Side-chain requirements for a minibinder against a pyrroline-5-carboxylate reductase dimerisation domain

A site built mainly from helices rich in leucine, alanine and glycine poses a problem of both shape and polarity. A binder has to cover an uneven nonpolar surface while accommodating the threonines, charged side chains and backbone groups scattered across it. The site studied here belonged to a pyrroline-5-carboxylate reductase dimerisation domain-containing protein from a Verrucomicrobiota bacterium.

Target sequence: MIEALAEGGKKMGLAPDTALTLATQTVLGAAQLASESKLSTQELRKMVVTPGGTTAAGLAALEKLKTAEGLIAAVQAATKRGQEMAKENL

Starting sequence of the 89-residue minibinder: DDDDDDDDDDDLLLLLFAQILKAFTLLIRILRNDPTDEDAIERETRDFVEQDGASDIVANIITTFLDRVDDPLRKIVKIVIRILRRMAS

Predicted starting complex, target first:
């Protein structure tokens, strides 16, 4: 995730070290806010998206590429593999 | 013809990433041109907020890394935070 954001920032004109620093700190800050606020995803939704804005464009790209589905599938696959390994008596 | 489709829930699952994107795209807009002019930084930040909307959440995200970045980036980020907080209040 962070490395992909940093690459996006580099492609849009950030210096490499700046891109990695900002990607890292932005993700960390967002996670901290989510943890501290304990807001529901519905409450966060209300805060979010000007139609035709930059965030809307970014979210549309993520939706087109099925990013949420990829994350869900990755968790499921890794978890199922761990369960299989526990049964294999290796 | 009733589709109890969970695809709308996928949009909700990405809302935290929306806040990350908003903060990150603002910083890209300001920093890609290597700014030295405080008035330009303030104008770009104001224009972004007017066009895309910013909340205290974006200001709080950017505030979290003031102590983890060095000048000249830290000075630019301080200006950005000041404008975001002024416009969000």
């Amino acid at each position: 995730m962070i490395e992909a954001l940093a690459e996006g920032g580099k492609k849009m004109g950030l210096a490499p070290d700046t891109a990695l620093t900002l990607a890292t700190q932005t993700v960390l800050g967002a996670a901290q806010l989510a943890s501290e606020s304990k807001l529901s995803t519905q409450e966060l939704r209300k805060m979010v998206v000007t139609p035709g804005g930059t965030t809307a464009a970014g979210l549309a790209a993520l939706e087109k590429l099925k990013t949420a589905e990829g994350l869900i599938a990755a968790v499921q696959a890794a978890t199922k593999r761990g369960q299989e390994m526990a049964k294999e008596n290796l | 013809d009733d589709d109890d489709d969970d695809d709308d829930d996928d949009d909700l699952l990405l809302l935290l990433f929306a806040q990350i994107l908003k903060a990150f795209t603002l910083l890209i807009r300001i920093l890609r041109n290597d700014p030295t002019d405080e008035d330009a930084i303030e104008r770009e930040t104001r224009d972004f907020v007017e066009q895309d909307g910013a909340s205290d959440i974006v200001a709080n995200i950017i505030t979290t890394f003031l102590d983890r970045v060095d000048d000249p980036l830290r000075k630019i980020v301080k200006i950005v935070i000041r404008i975001l907080r002024r416009m969000a209040s």

The binder's first helix supplied most of the starting interface, with further contacts mainly from D52 in its second helix and from one face of its third. Each variant was made from the best design so far, called the baseline, and compared with it. All structures and outcomes came from computational prediction, and real binding may differ.

The first variant, L15Y+Q19W, scored far below the starting design. Both edits put aromatic rings on the first helix. Y15 kept the leucine's contacts with target T41, L44 and R45 and added A34, while W19 reached target L33, L44, M47 and V48, where glutamine had only grazed V48. The binder shifted, and its K22 lost a hydrogen bond to the target backbone, suggesting that the added bulk displaced the helix.

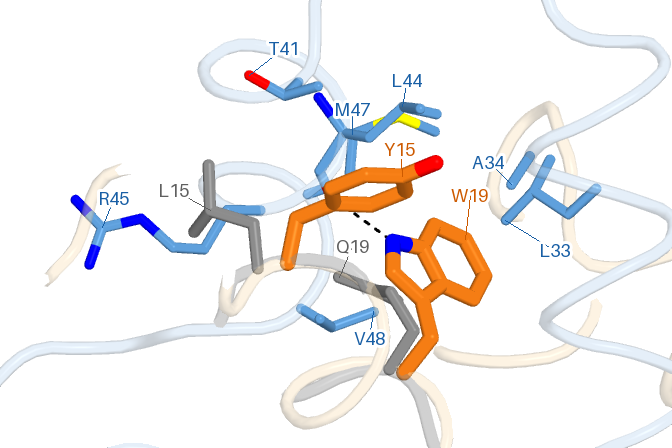
L15Y+Q19W near target L33, T41, L44, R45 and V48, with old side chains in gray, new ones in orange and target residues in blue. Here and below, any dashes link polar atoms that lie close in one sampled model; some don't hold up in repeat predictions, and the text doesn't count them.

With F65Y+R68Y+L73F, predicted affinity fell. Y65, in the third helix, formed hydrogen bonds with target T26, and the loop residue Y68 added a contact with target L28. However, binder positions 65 and 73 both let go of target L22, a loss of nonpolar cover that may have outweighed those gains.

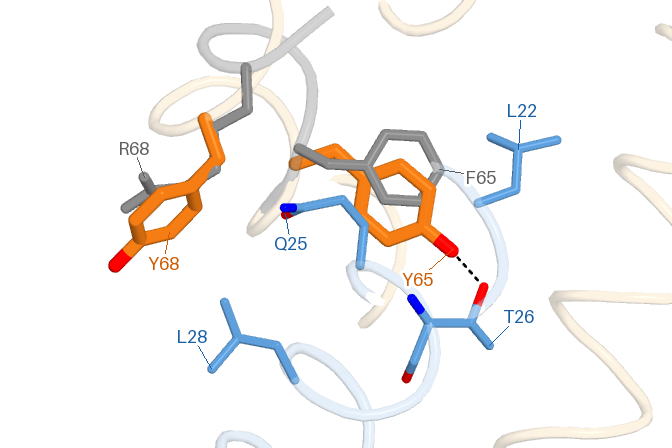
F65Y+R68Y beside target L22, Q25, T26 and L28.

Q19L alone gave a better predicted binder and became the baseline. In place of glutamine's marginal contact with target V48, leucine rested against target A30 and L33. A medium-sized hydrocarbon probably suited these nonpolar surroundings better than an amide, which is costly to remove from water without a hydrogen-bonding partner.

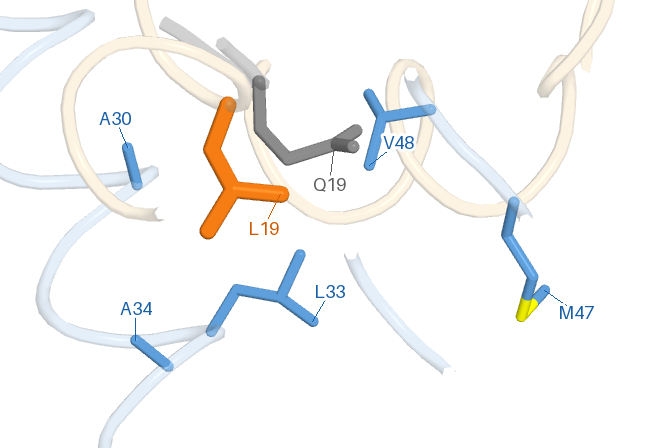
Q19L among target A30, L33, A34, M47 and V48.

Predicted affinity fell sharply for L21E+G53I+N60R. Binder L21 had lain against target G58, where the absence of a side chain allows close approach, but glutamate made little contact there. I53 scarcely engaged the target, R60 met target L33, and binder D52 lost hydrogen bonds to the target backbone. A charge at position 21 was a plausible cause, although it was not tested alone.

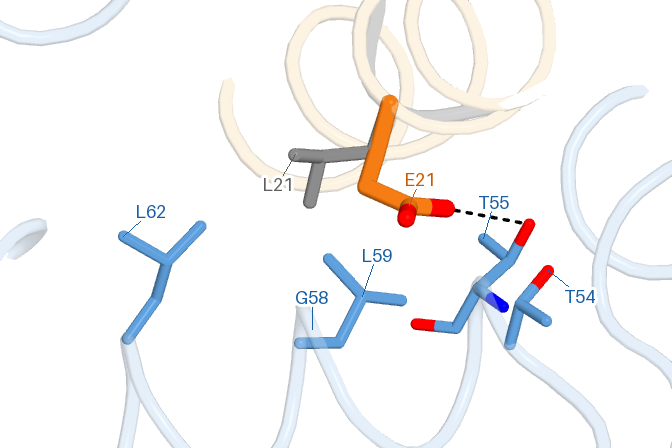
L21E facing target T54, T55, G58 and L59.

K22Q+T25L+Q51W scored below the baseline. Glutamine preserved the lysine's hydrogen bond to the backbone of target V48, L25 gained packing against target T54, and W51 stayed at the fringe of the interface. These contacts did not explain the decline.

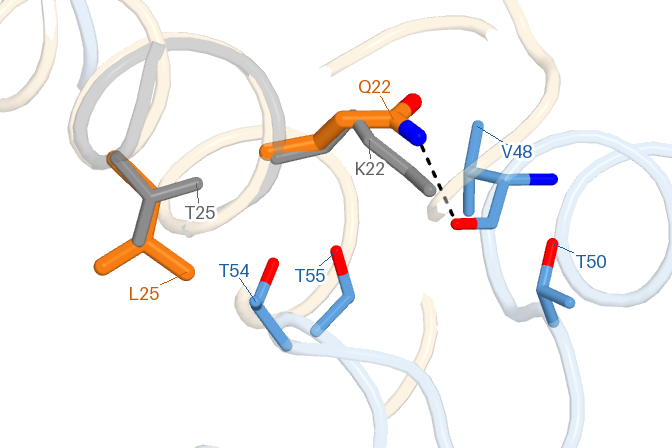
K22Q+T25L with target V48, T50, T54 and T55.

The single edit K22G also made a poorer predicted binder. Removing this first-helix side chain eliminated both the packing against target V48 and the hydrogen bond to its backbone. Those losses probably mattered, and glycine may additionally have weakened the helix.

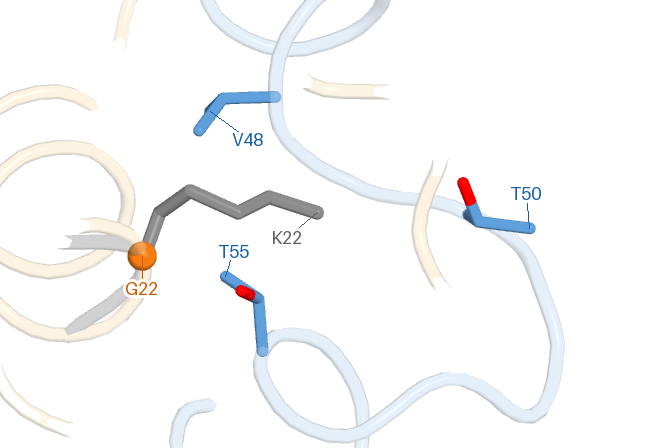
K22G next to target V48, T50 and T55.

For D52N+A54S, predicted affinity fell. Binder D52 had hydrogen-bonded to both the side chain and the backbone of target T54, at the start of a helix, where a negative charge is generally favorable. Asparagine retained only the main-chain bond to target T50. A new bond from S54 to the backbone of target M47 apparently did not make up for the missing carboxylate.

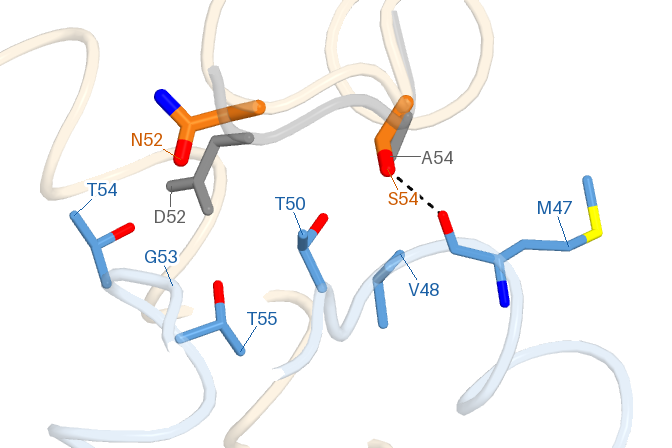
D52N+A54S alongside target M47, T50, G53 and T54.

L27M scored about level with the baseline and was not carried forward. Methionine lay against target L22 just as leucine had, suggesting that this first-helix position accepted another nonpolar chain of similar size.

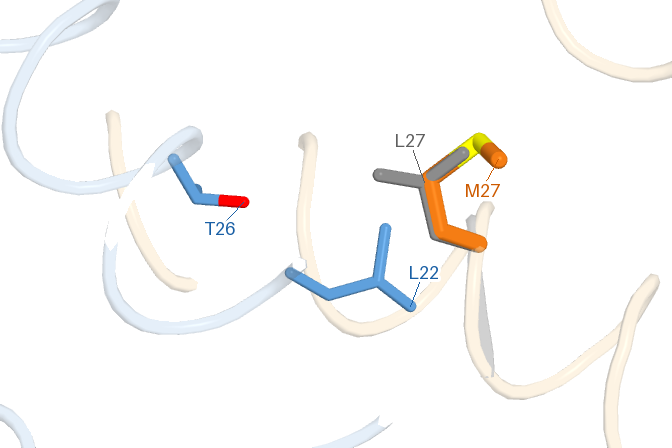
L27M opposite target L22 and T26.

L13K+I20Y+R68F was a far poorer predicted binder, and it could not be placed reliably on the target. In the baseline, L13 had touched target I72, I20 had nestled among target L5, T26 and V27, and R68 had lain along target Q25 and L28. Crowding by tyrosine in the middle of the interface was one possibility, but without a dependable structure no edit could be singled out.

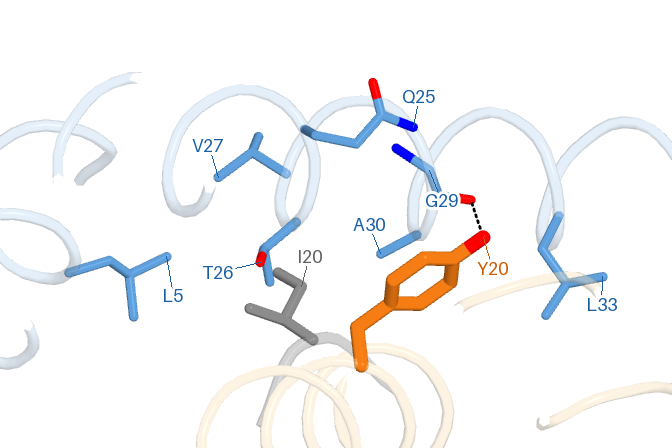
I20Y with target L5, T26, V27 and A30.

L27Y on its own scored far below the baseline. Tyrosine still contacted target L22, but its neighbors rearranged: binder I28, L31 and R32 lost their respective contacts with target G9, L22 and G13, although some new contacts formed. Since methionine had been tolerated, the larger, rigid ring or its hydroxyl probably disturbed the fit at this end of the first helix.

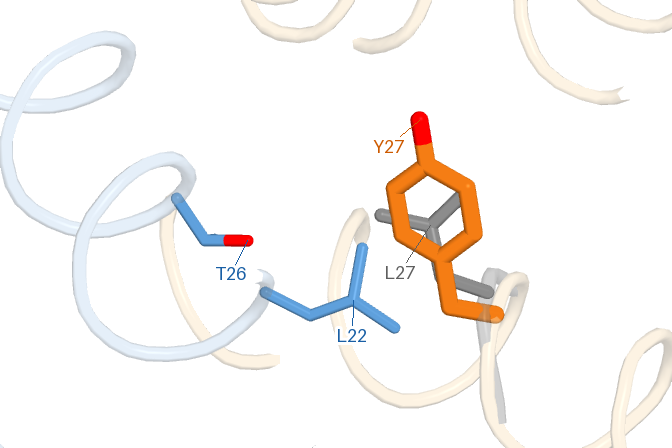
L27Y beside target L22 and T26.

The combination L13M+L15E+A18Y lowered predicted affinity. Binder A18 had sat against target L59, whereas tyrosine extended to target M47, V48, V49 and T55. It hydrogen-bonded to the V48 backbone while binder K22 lost its hold there, so the ring may simply have displaced a useful partner. Meanwhile, E15 kept only target L44 of the leucine's contacts, and M13 moved from target I72 to A68 and L71.

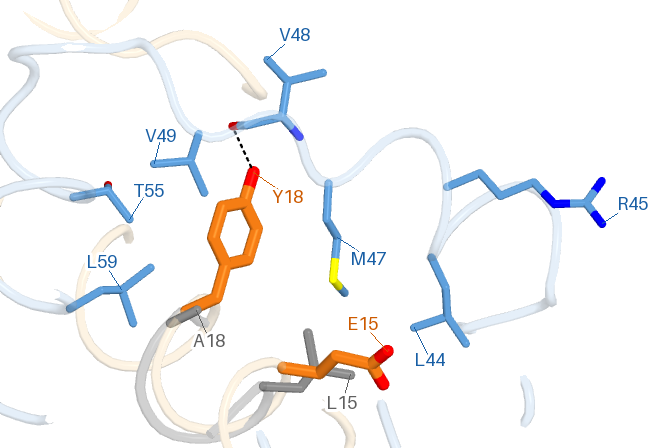
L15E+A18Y near target L44, R45, V48, T55 and L59.

K22M scored below the baseline. Methionine maintained the packing against target V48 but could not donate the hydrogen bond to its backbone. Together with the glycine result, this suggested that the lysine's amino group contributed something a nonpolar chain could not replace.

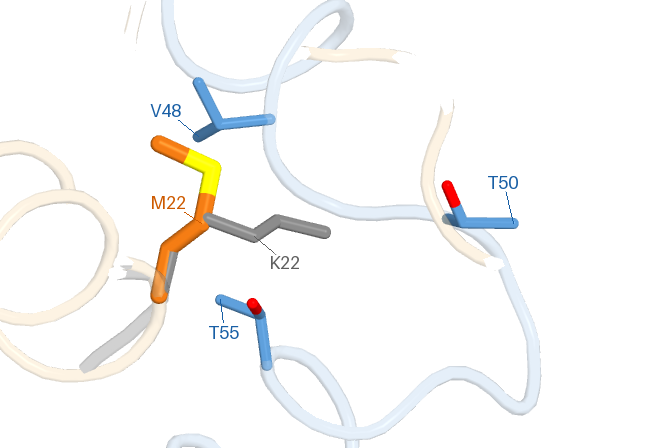
K22M with target V48, T50 and T55.

F17V+I57E brought a large fall in predicted affinity. The shorter V17 retained target L62 and met L59, but no longer reached target M1. In the third helix, E57 lost target M47 and placed a charge beside target L33 and V48. Either the missing ring or a carboxylate in hydrophobic surroundings could have been responsible.

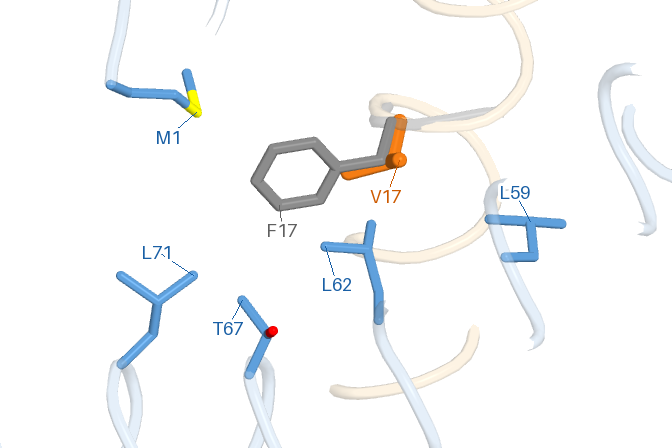
F17V among target M1, L59, L62, T67 and L71.

With L15D+F24Y, predicted affinity rose, and this variant became the baseline. Where leucine had offered only packing, D15 formed a salt bridge with target R45 and hydrogen bonds with target T41 and the Q42 backbone. Y24 kept the phenylalanine's contacts with target L5, G9, L14, L22 and A23, and added hydrogen bonds to the backbone of target L5 and A19. Both edits thus found polar partners, though their contributions were not separated. Binder L19 also left target A30 and L33 and now lay against target L44 and V48.

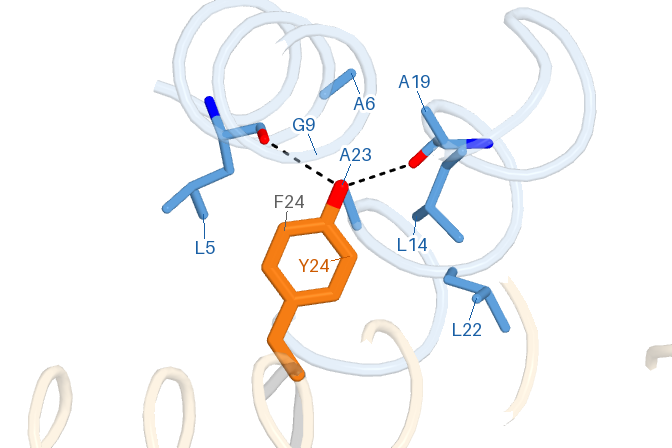
F24Y surrounded by target L5, G9, L14, A19, L22 and A23.

L14M+L19Y was a poorer predicted binder than the new baseline. Binder M14 exchanged target A68 for L59 and L62, and Y19 spanned target A30 and L33 as well as L44 and V48. However, D15 lost its bond to the target Q42 backbone and A18 parted from target R45, hinting that broader coverage came at the expense of the neighboring fit.

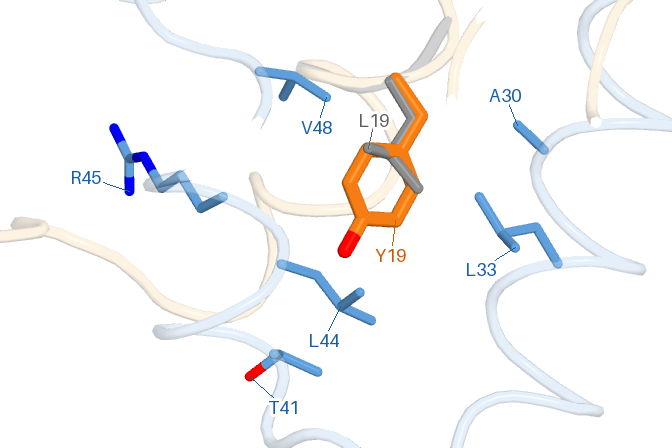
L19Y between target A30, L33, L44 and V48.

Predicted affinity also fell with D10V+L13F+K22H. Binder position 10 had no persistent contact before or after, and F13 touched target L71 and I72 instead of A68. H22 preserved the interactions with target V48 and added a hydrogen bond to target T55, so the contacts gave no clear explanation. As with glutamine, loss of the lysine's charge may have mattered, but the accompanying edits could equally have done so.

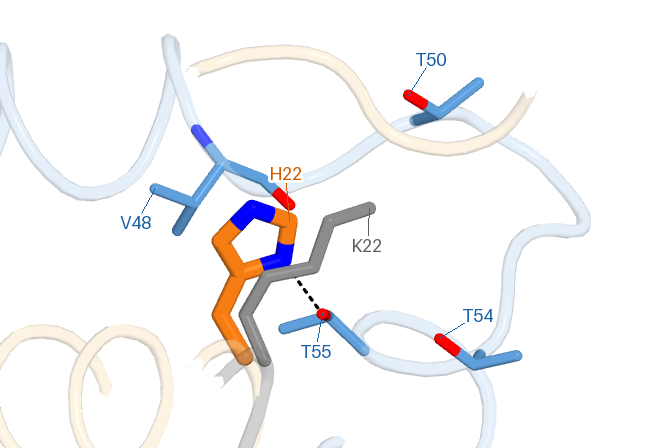
K22H near target V48, T50, T54 and T55.

D15E+L19A+Y24F scored below the baseline. The longer E15 retained the salt bridge with target R45 but lost the hydrogen bonds to target T41 and Q42. Binder A19 no longer reached target L44 and V48, and F24 lacked the hydroxyl that had bonded to the target backbone. Each edit removed interactions, so the cost could not be assigned to any one.

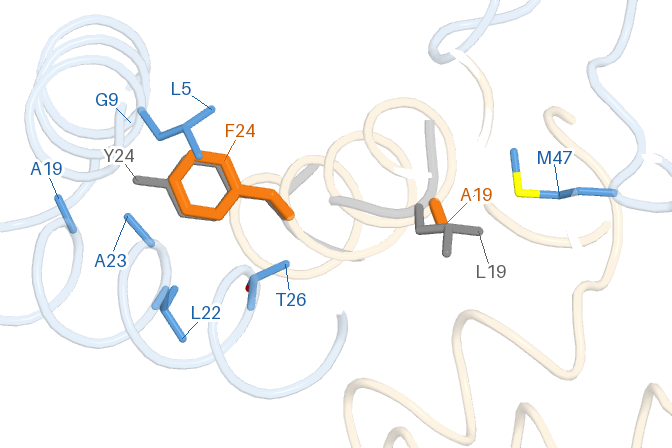
L19A+Y24F with target L5, G9, A19, L22, A23 and M47.

F17P+A18G yielded a poorer predicted binder. F17 had bridged target M1 and L62, and A18 had fitted against target R45 and L59, whereas their replacements only skimmed the surface. Adjacent proline and glycine residues were also likely to destabilize the first helix.

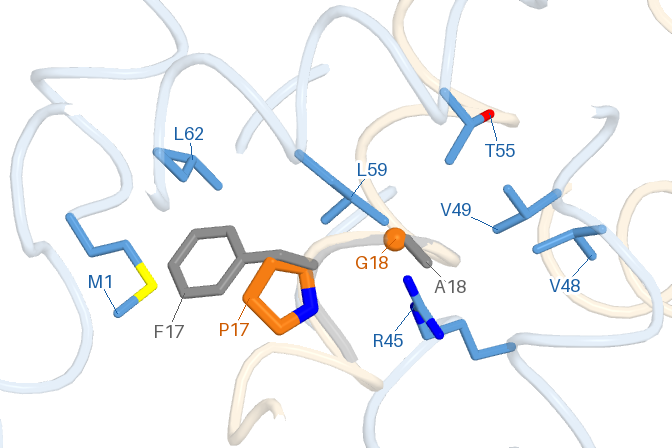
F17P+A18G facing target M1, R45, L59 and L62.

I57V+F65M+L66V scored above the baseline, and these third-helix edits were carried forward. V57 kept target L44, M47 and V48 but gave up L33, M65 kept target Q25 but released L22 and T26, and position 66 had no lasting target contact in either form. The contacts did not account for the gain. Smaller side chains may have eased the fit against the target or within the binder itself.

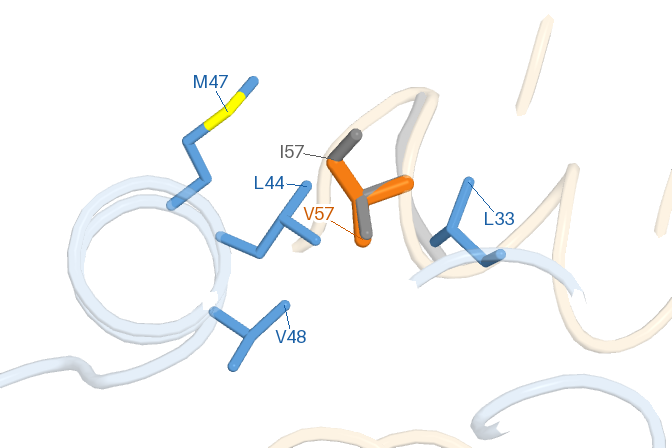
I57V beside target L33, L44, M47 and V48.

That variant was the best design overall. It carried L15D+Q19L+F24Y+I57V+F65M+L66V, scored far above the starting design and had a confidently predicted interface.

Final sequence: DDDDDDDDDDDLLLDLFALILKAYTLLIRILRNDPTDEDAIERETRDFVEQDGASDVVANIITTMVDRVDDPLRKIVKIVIRILRRMAS

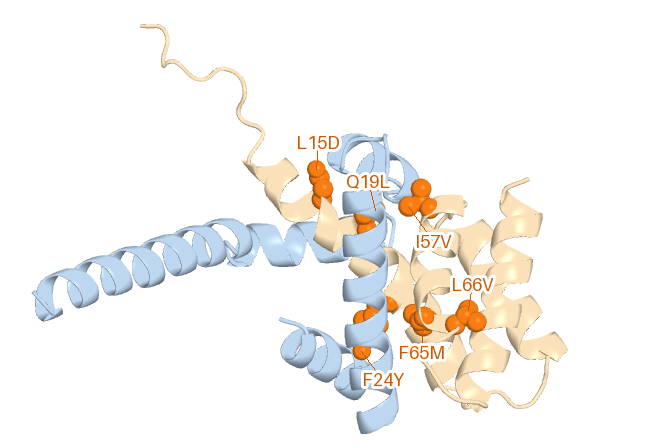
The whole final complex, with the target in pale blue, the binder in pale orange and the side chains that differ from the start as orange spheres.

Taken together, the predictions favored a binder whose first helix presented a closely fitted nonpolar face, made up of F17, a small A18, I20, L21, leucine at 19, and leucine or methionine at 27. Single edits gave the firmest evidence, with leucine preferred to glutamine at 19 and tyrosine strongly disfavored at 27. The third helix completed this surface, with V57 against target L44, M47 and V48, the unvaried I61 over target G29, A30 and L33, and M65 beside target Q25.

Around that face, the predictions favored polar groups with specific partners: aspartate at 15 for target T41, Q42 and R45, lysine at 22 for the target V48 backbone, tyrosine at 24 for the backbone of target L5 and A19, and aspartate at 52 for target T54. Of these, only position 22 was tested in isolation. Variants with several edits also argued, less directly, against aromatic bulk at binder positions 15, 18, 19 and 20, carboxylates at 21 and 57, and helix-breaking residues at 17 and 18. Additional contacts often accompanied lower predicted affinity, so the modelled preference was for side chains that matched the local size and polarity while leaving their neighbors' hydrogen bonds intact.